# Recognizing a PASTA Domain with a Helical Minibinder

An exposed protein surface poses a chemical problem: a binder must cover its nonpolar groups while compensating any polar groups that lose their water. This site, on a PASTA domain-containing protein from Pseudonocardia, mixes aromatic rings, a valine-bearing strand and an acidic, proline-rich loop.

Target sequence: MSDQDEKVLVPALVGLQVGDAHELAFEARVVVVAADPDEPLPATGTVIAQAPGAGTRVAPAHPVAIAVESGGGGGGGGRRLTTPEPGPRDPSGSKTPA

Starting binder, 86 residues: SRELEEIMAAIAYAYAFDLARAGELEEGLRVLRRRLRRSRRVRRRARRERIVRRFREDVERYFAAGRRRPPSIEEIRRLVREILAQ

Predicted starting complex, target first:
Amino acid sequence: MSDQDEKVLVPALVGLQVGDAHELAFEARVVVVAADPDEPLPATGTVIAQAPGAGTRVAPAHPVAIAVESGGGGGGGGRRLTTPEPGPRDPSGSKTPA
Amino acid sequence: SRELEEIMAAIAYAYAFDLARAGELEEGLRVLRRRLRRSRRVRRRARRERIVRRFREDVERYFAAGRRRPPSIEEIRRLVREILAQ
Repeated sequence: MSDQDEKVLVPALVGLQVGDAHELAFEARVVVVAADPDEPLPATGTVIAQAPGAGTRVAPAHPVAIAVESGGGGGGGGRRLTTPEPGPRDPSGSKTPA
Repeated sequence: SRELEEIMAAIAYAYAFDLARAGELEEGLRVLRRRLRRSRRVRRRARRERIVRRFREDVERYFAAGRRRPPSIEEIRRLVREILAQ
């Protein structure tokens, strides 16, 4: 008779893109949430922190709070979301403040 | 198991809700439907569409209420359980 037969392990999410983190969490039976409930998780970006940490035993569906940084990988999506640009040009390069 | 399928549907719902909050409603709907089809108990169109309908209503309510707190995972599990009990 184990205490909490249905415990699951929190997966390692730091370093993944948000979409991949959600996929891995879904398979591990935990739910990814934003660390700030007033700030929805962005659709893209890299997970830079998580709580609880990887390997923690939790009940199924336990929330795992993540912090996401939209560095390099997410920079282009905000301006031309519906018009993908296959060309290698970046006319607005390093001017963006965030 | 029955509880596992409830849990997986609730996790899919929670993720879709976050996408909708981030302005990606259509992506949220696509993800929700895709993940619900993996569950034996909700892959039938009638049950899946009831969950999707409740999801759309909850999203509308959230924005109409001026961004009140999104539903918790416990609230989502309860609504899924009710639909699956039908």

All structures and binding effects described here are predicted by computation; none was measured in a laboratory.

The binder starts with its first helix across the site, placing L4, M8 and I11 against the target stretch from F26 to V31. Each trial edits the baseline, the best binder so far. Edited residues always belong to the binder, and their contact partners to the target.

## Trial 1: D18N/E27R

D18, in the first helix, only grazes target V32 and L41, while E27, in the second, has no lasting contact. The calculation strongly favors the pair, which enters the baseline.

N18 hydrogen-bonds to target H22 and the backbone of V32, and R27 brushes target A43. Binder A22 and E24 replace L19 against A43. An amide can donate hydrogen bonds where a carboxylate cannot, a plausible source of the gain, although neither edit is tested alone.

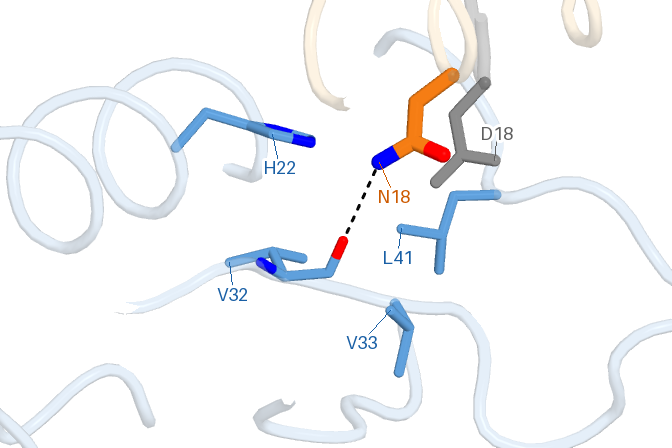
D18N beside target H22, V32, V33 and L41, with the old side chain gray, the new one orange and target residues blue. In every panel, a dashed line is a polar contact in that particular model; a bond that most other predictions lack is treated as absent in the text.

## Trial 2: L19H/R68H

L19 in the first helix lightly touches target A43, as loop residue R68 does target D38. The variant ranks far lower and is dropped. No reliable bound arrangement emerges, and such faint original contacts do not explain why.

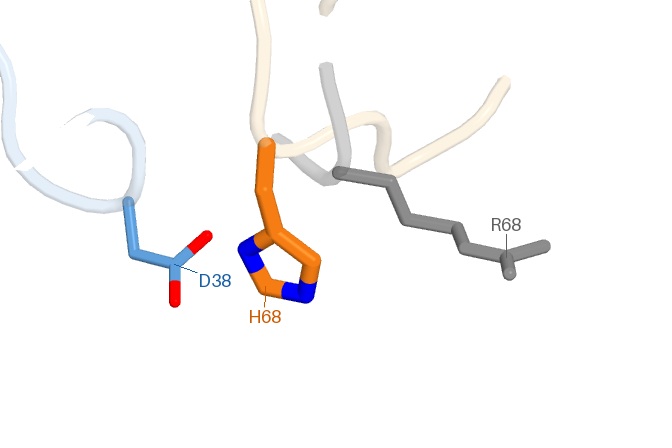
R68H beside target D38.

## Trial 3: Y15W/L84R

Y15 in the first helix rests on target H22; L84 in the fourth has no steady partner. Together the edits are predicted to improve binding greatly, and both are carried forward.

W15 spans target H22, E23 and F26, while binder I11 and L19 settle against target V31 and A43, respectively. R84 finds no partner either, so the broader indole ring is the likelier contributor.

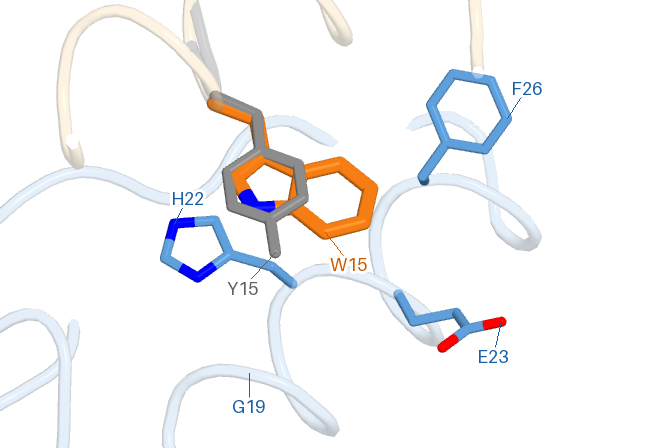
Y15W with target G19, H22, E23 and F26.

## Trial 4: R21G/R68H

R21 in the first helix hydrogen-bonds to the backbone of target P37 and lies against P40. R68 now contacts target D38 and forms a salt bridge with E39. The calculation strongly disfavors the edits, and the baseline stays.

The variant cannot be placed confidently. Removing both arginines probably loosens the hold on the acidic loop, and glycine may also destabilize the helix.

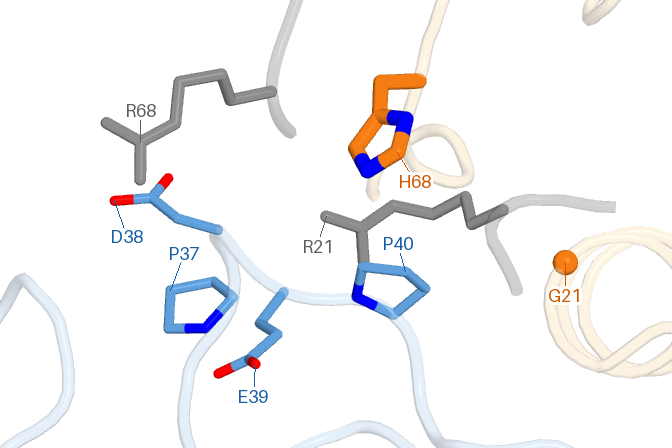
R21G/R68H with target P37, D38, E39 and P40.

## Trial 5: W15I/R35L

W15 covers target H22, E23 and F26, while R35 in the second helix forms a salt bridge with E23 and leans on F26. This combination ranks far below the baseline and is discarded.

Both new residues touch F26, and I15 retains H22, but neither reaches E23. Binder N18 loses its hydrogen bond to H22, and I11 its contact with V31. New interactions, including a salt bridge from binder R34 to target E23, apparently cannot compensate.

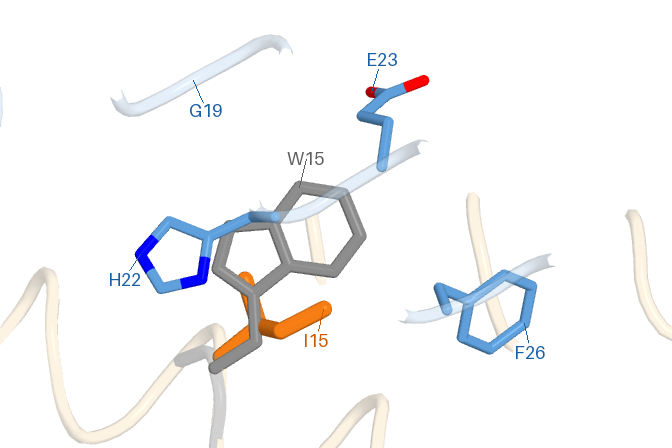
W15I with target G19, H22, E23 and F26.

## Trial 6: E3Q/A12M

In the first helix, E3 sits near the like-charged target D3, and A12 grazes target F26. The pair is predicted to impair binding severely and is not kept.

Q3 has no stable contact, and M12 still only skims F26. Removing a repulsion would be expected to help, so the contacts leave this loss unexplained.

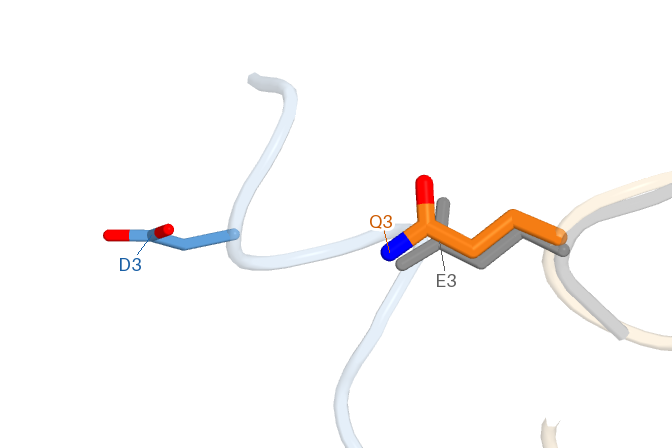
E3Q near target D3.

## Trial 7: W15L/R69H

W15 lies along the target helix, and loop residue R69 forms a salt bridge with target D38. Strongly disfavored by the calculation, the variant is set aside.

L15 retains only H22, and H69 has no steady partner. The bond from binder N18 to target H22 disappears again, as does L19's contact with A43. Reduced helix coverage and the missing charge pair may both matter.

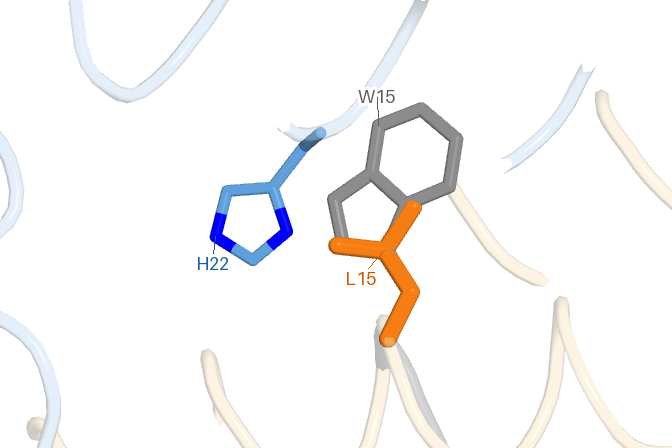
W15L near target H22, with the old binder superimposed on the new pose.

## Trial 8: I11M/E24W

I11 nestles among target F26, R29, V30 and V31, while loop residue E24 meets target A43. The result ranks far lower, leaving the baseline unchanged.

There is no dependable model of this complex. Flexible methionine may fit less well than branched isoleucine, or tryptophan may crowd the loop.

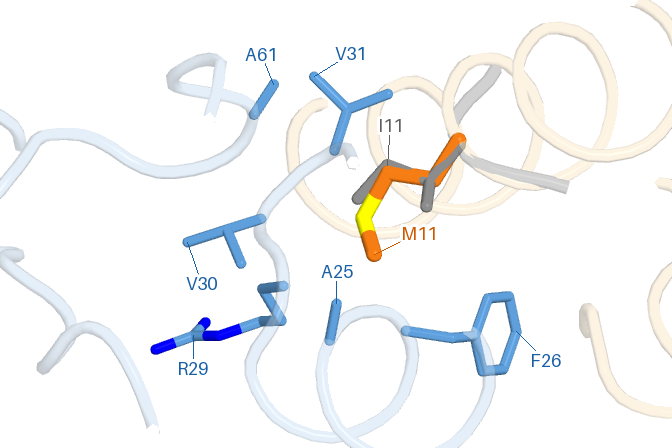
I11M among target A25, F26, R29, V30, V31 and A61, with the variant superimposed on the earlier design's pose.

## Trial 9: W15Y/R27E

These edits restore starting residues where W15 contacts target H22, E23 and F26 and R27 brushes target A43 and T44. The calculation disfavors the reversal, so it is dropped.

Y15 touches H22 and hydrogen-bonds to E23 but gives up F26, and binder E27 makes no lasting contact. Contacts with target V31 and A43 also lapse, suggesting a looser fit.

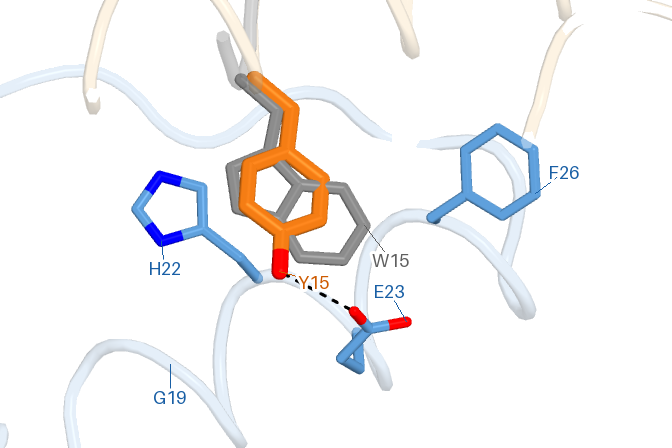
W15Y with target G19, H22, E23 and F26.

## Trial 10: Y13F/W15Y

Y13 in the first helix has no steady target partner, whereas W15 covers the target helix. A large impairment of binding is predicted, and the baseline stands.

The bound position is uncertain. The hydroxyl of Y13 might support the binder's own fold, but the interface contacts cannot establish this.

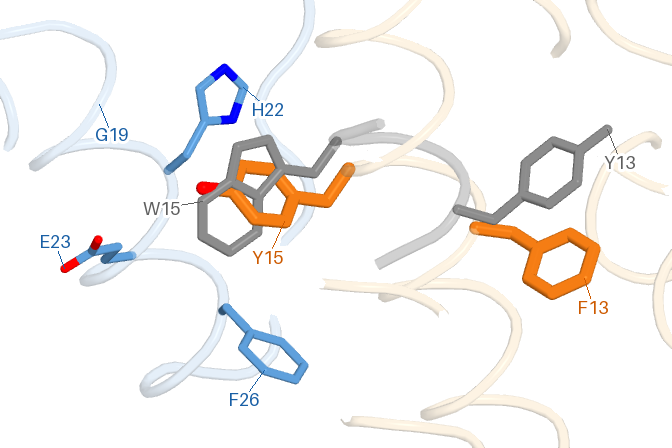
Y13F/W15Y with target G19, H22, E23 and F26.

## Trial 11: W15T/A22T

W15 rests on the target helix, while A22, late in the binder's first helix, skims target P40 through A43. The pair ranks much lower and is discarded.

No convincing complex results. Threonine is probably too small to replace the indole, and its branching near the backbone suits helices poorly.

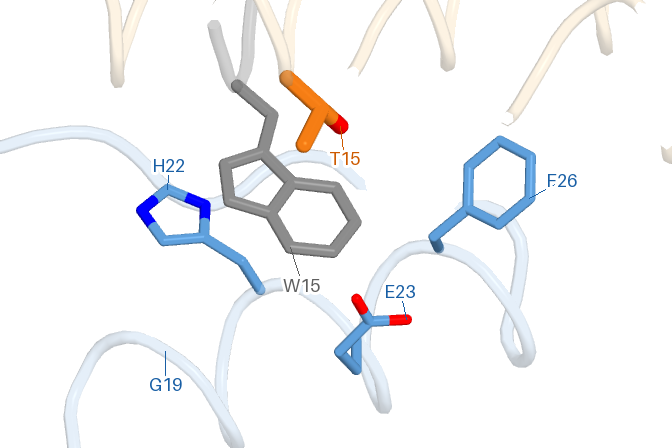
W15T with target G19, H22, E23 and F26.

## Trial 12: I7L/R35L

I7 in the first helix just reaches target P60 and A61; R35 engages target E23 and F26. The edits are predicted to impair binding and are not retained.

L7 sits more firmly on P60 and A61, L35 keeps F26, and binder R38 gains a salt bridge with target E27. Losing the bridge to E23 may outweigh these gains.

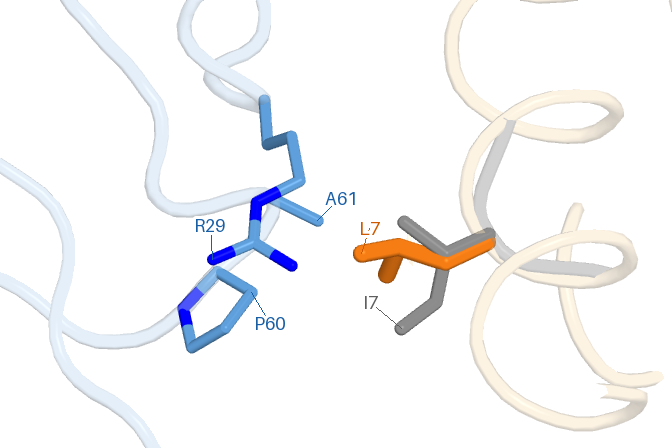
I7L near target R29, P60 and A61, with the old binder superimposed on the new pose.

## Trial 13: I7H/R21V

I7 lightly contacts target P60 and A61, and R21 holds the target loop at P37 and P40. The calculation heavily disfavors this variant, and the baseline remains.

H7 lies against P60 and A61. V21 keeps P40, but its side chain cannot hydrogen-bond to P37. Binder N18's bond to H22 and R35's bridge to E23 also vanish, so lost polar pairing is a likely cause.

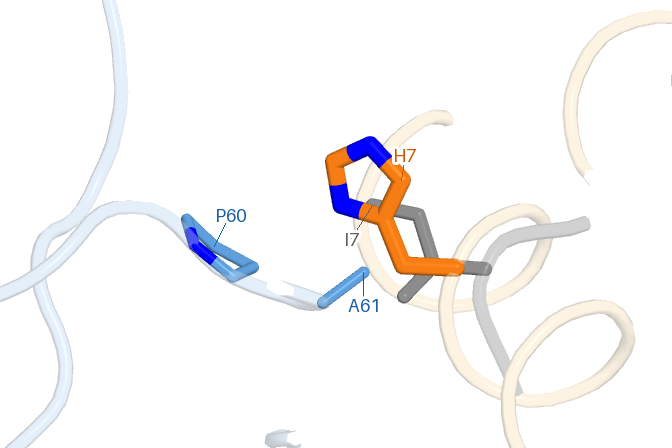
I7H beside target P60 and A61.

## Trial 14: W15Y/R35K

W15 and R35 share target E23 and F26, with W15 also touching H22. The ranking is essentially unchanged, and the baseline is kept.

Y15 contacts H22 and hydrogen-bonds to E23, while K35 preserves both the salt bridge and the F26 contact. Binder I11 and A22 gain target A61 and P42, respectively. Tyrosine can evidently serve in this combination, though the contacts do not clearly explain why it fares better here.

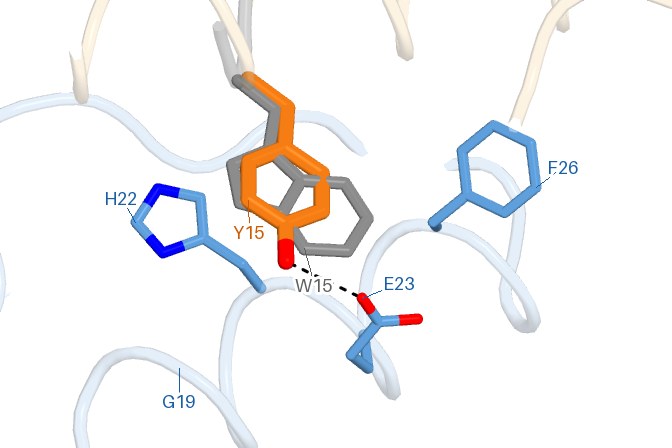
W15Y with target G19, H22, E23 and F26.

## Trial 15: A12V/R35L

A12 skims target F26, and R35 touches that ring while pairing with target E23. The variant ranks lower and is dropped.

Both V12 and L35 press against F26, but the salt bridge is gone. Added nonpolar contact again seems a poor substitute for it.

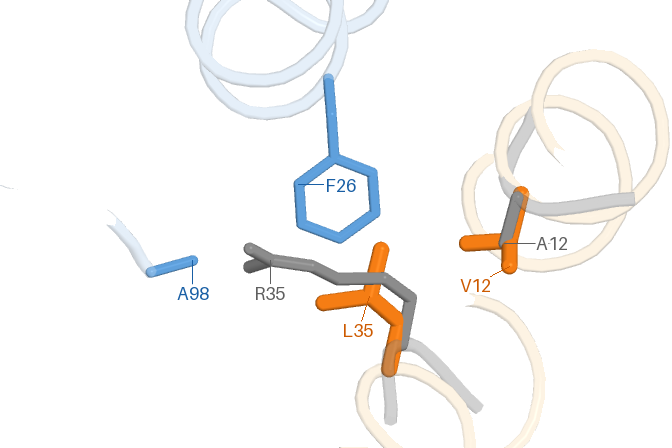
A12V/R35L with target F26 and A98, the old binder superimposed on the new pose.

## Trial 16: W15N/E24W

W15 spans target H22, E23 and F26, and E24 adjoins target A43. The edits are predicted to impair binding greatly, and neither is kept.

The calculation finds no trustworthy placement. A small amide probably cannot cover the target helix, though W24, also present in trial 8, may contribute.

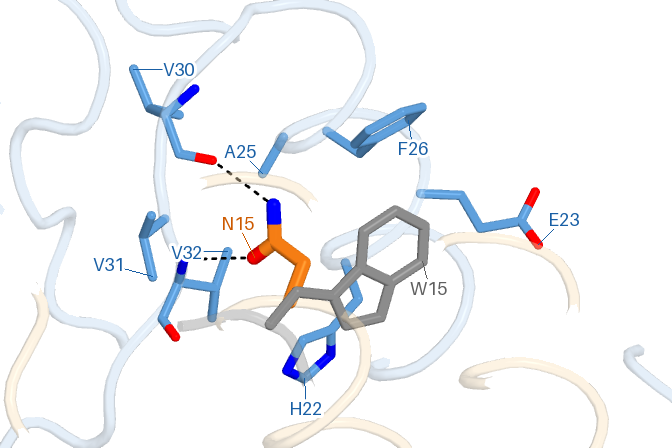
W15N with target H22, E23, A25, F26, V30, V31 and V32.

## What the target asks of a binder

The best design carries Y15W/D18N/E27R/L84R, from trials 1 and 3. It ranks far above the start, and its interface is predicted with confidence.

Final sequence: SRELEEIMAAIAYAWAFNLARAGELERGLRVLRRRLRRSRRVRRRARRERIVRRFREDVERYFAAGRRRPPSIEEIRRLVREIRAQ

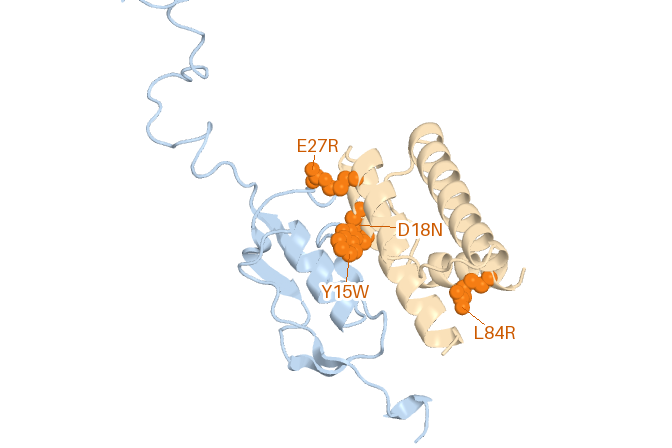
The final complex, with the target pale blue, the binder pale orange and side chains that differ from the start as orange spheres.

The predictions favor a nonpolar stripe at binder positions 4, 8 and 11 over target F26 and R29 through V31, supported by binder I73. Position 15 suits a broad aromatic ring against the target helix: tryptophan, with tyrosine matching it only alongside K35.

Around this core, they favor specific polar partners. Asparagine at binder position 18 bonds to target H22 and the V32 backbone. Arginines at 21, 68 and 69 engage the target loop from P37 to P40, and a long cationic side chain at 35 pairs with target E23.

The predictions discourage nonaromatic residues at binder position 15, leucine at 35, tryptophan at 24 and removal of the arginines facing the acidic loop. Because every edit comes with a partner, these preferences for individual positions remain inferences.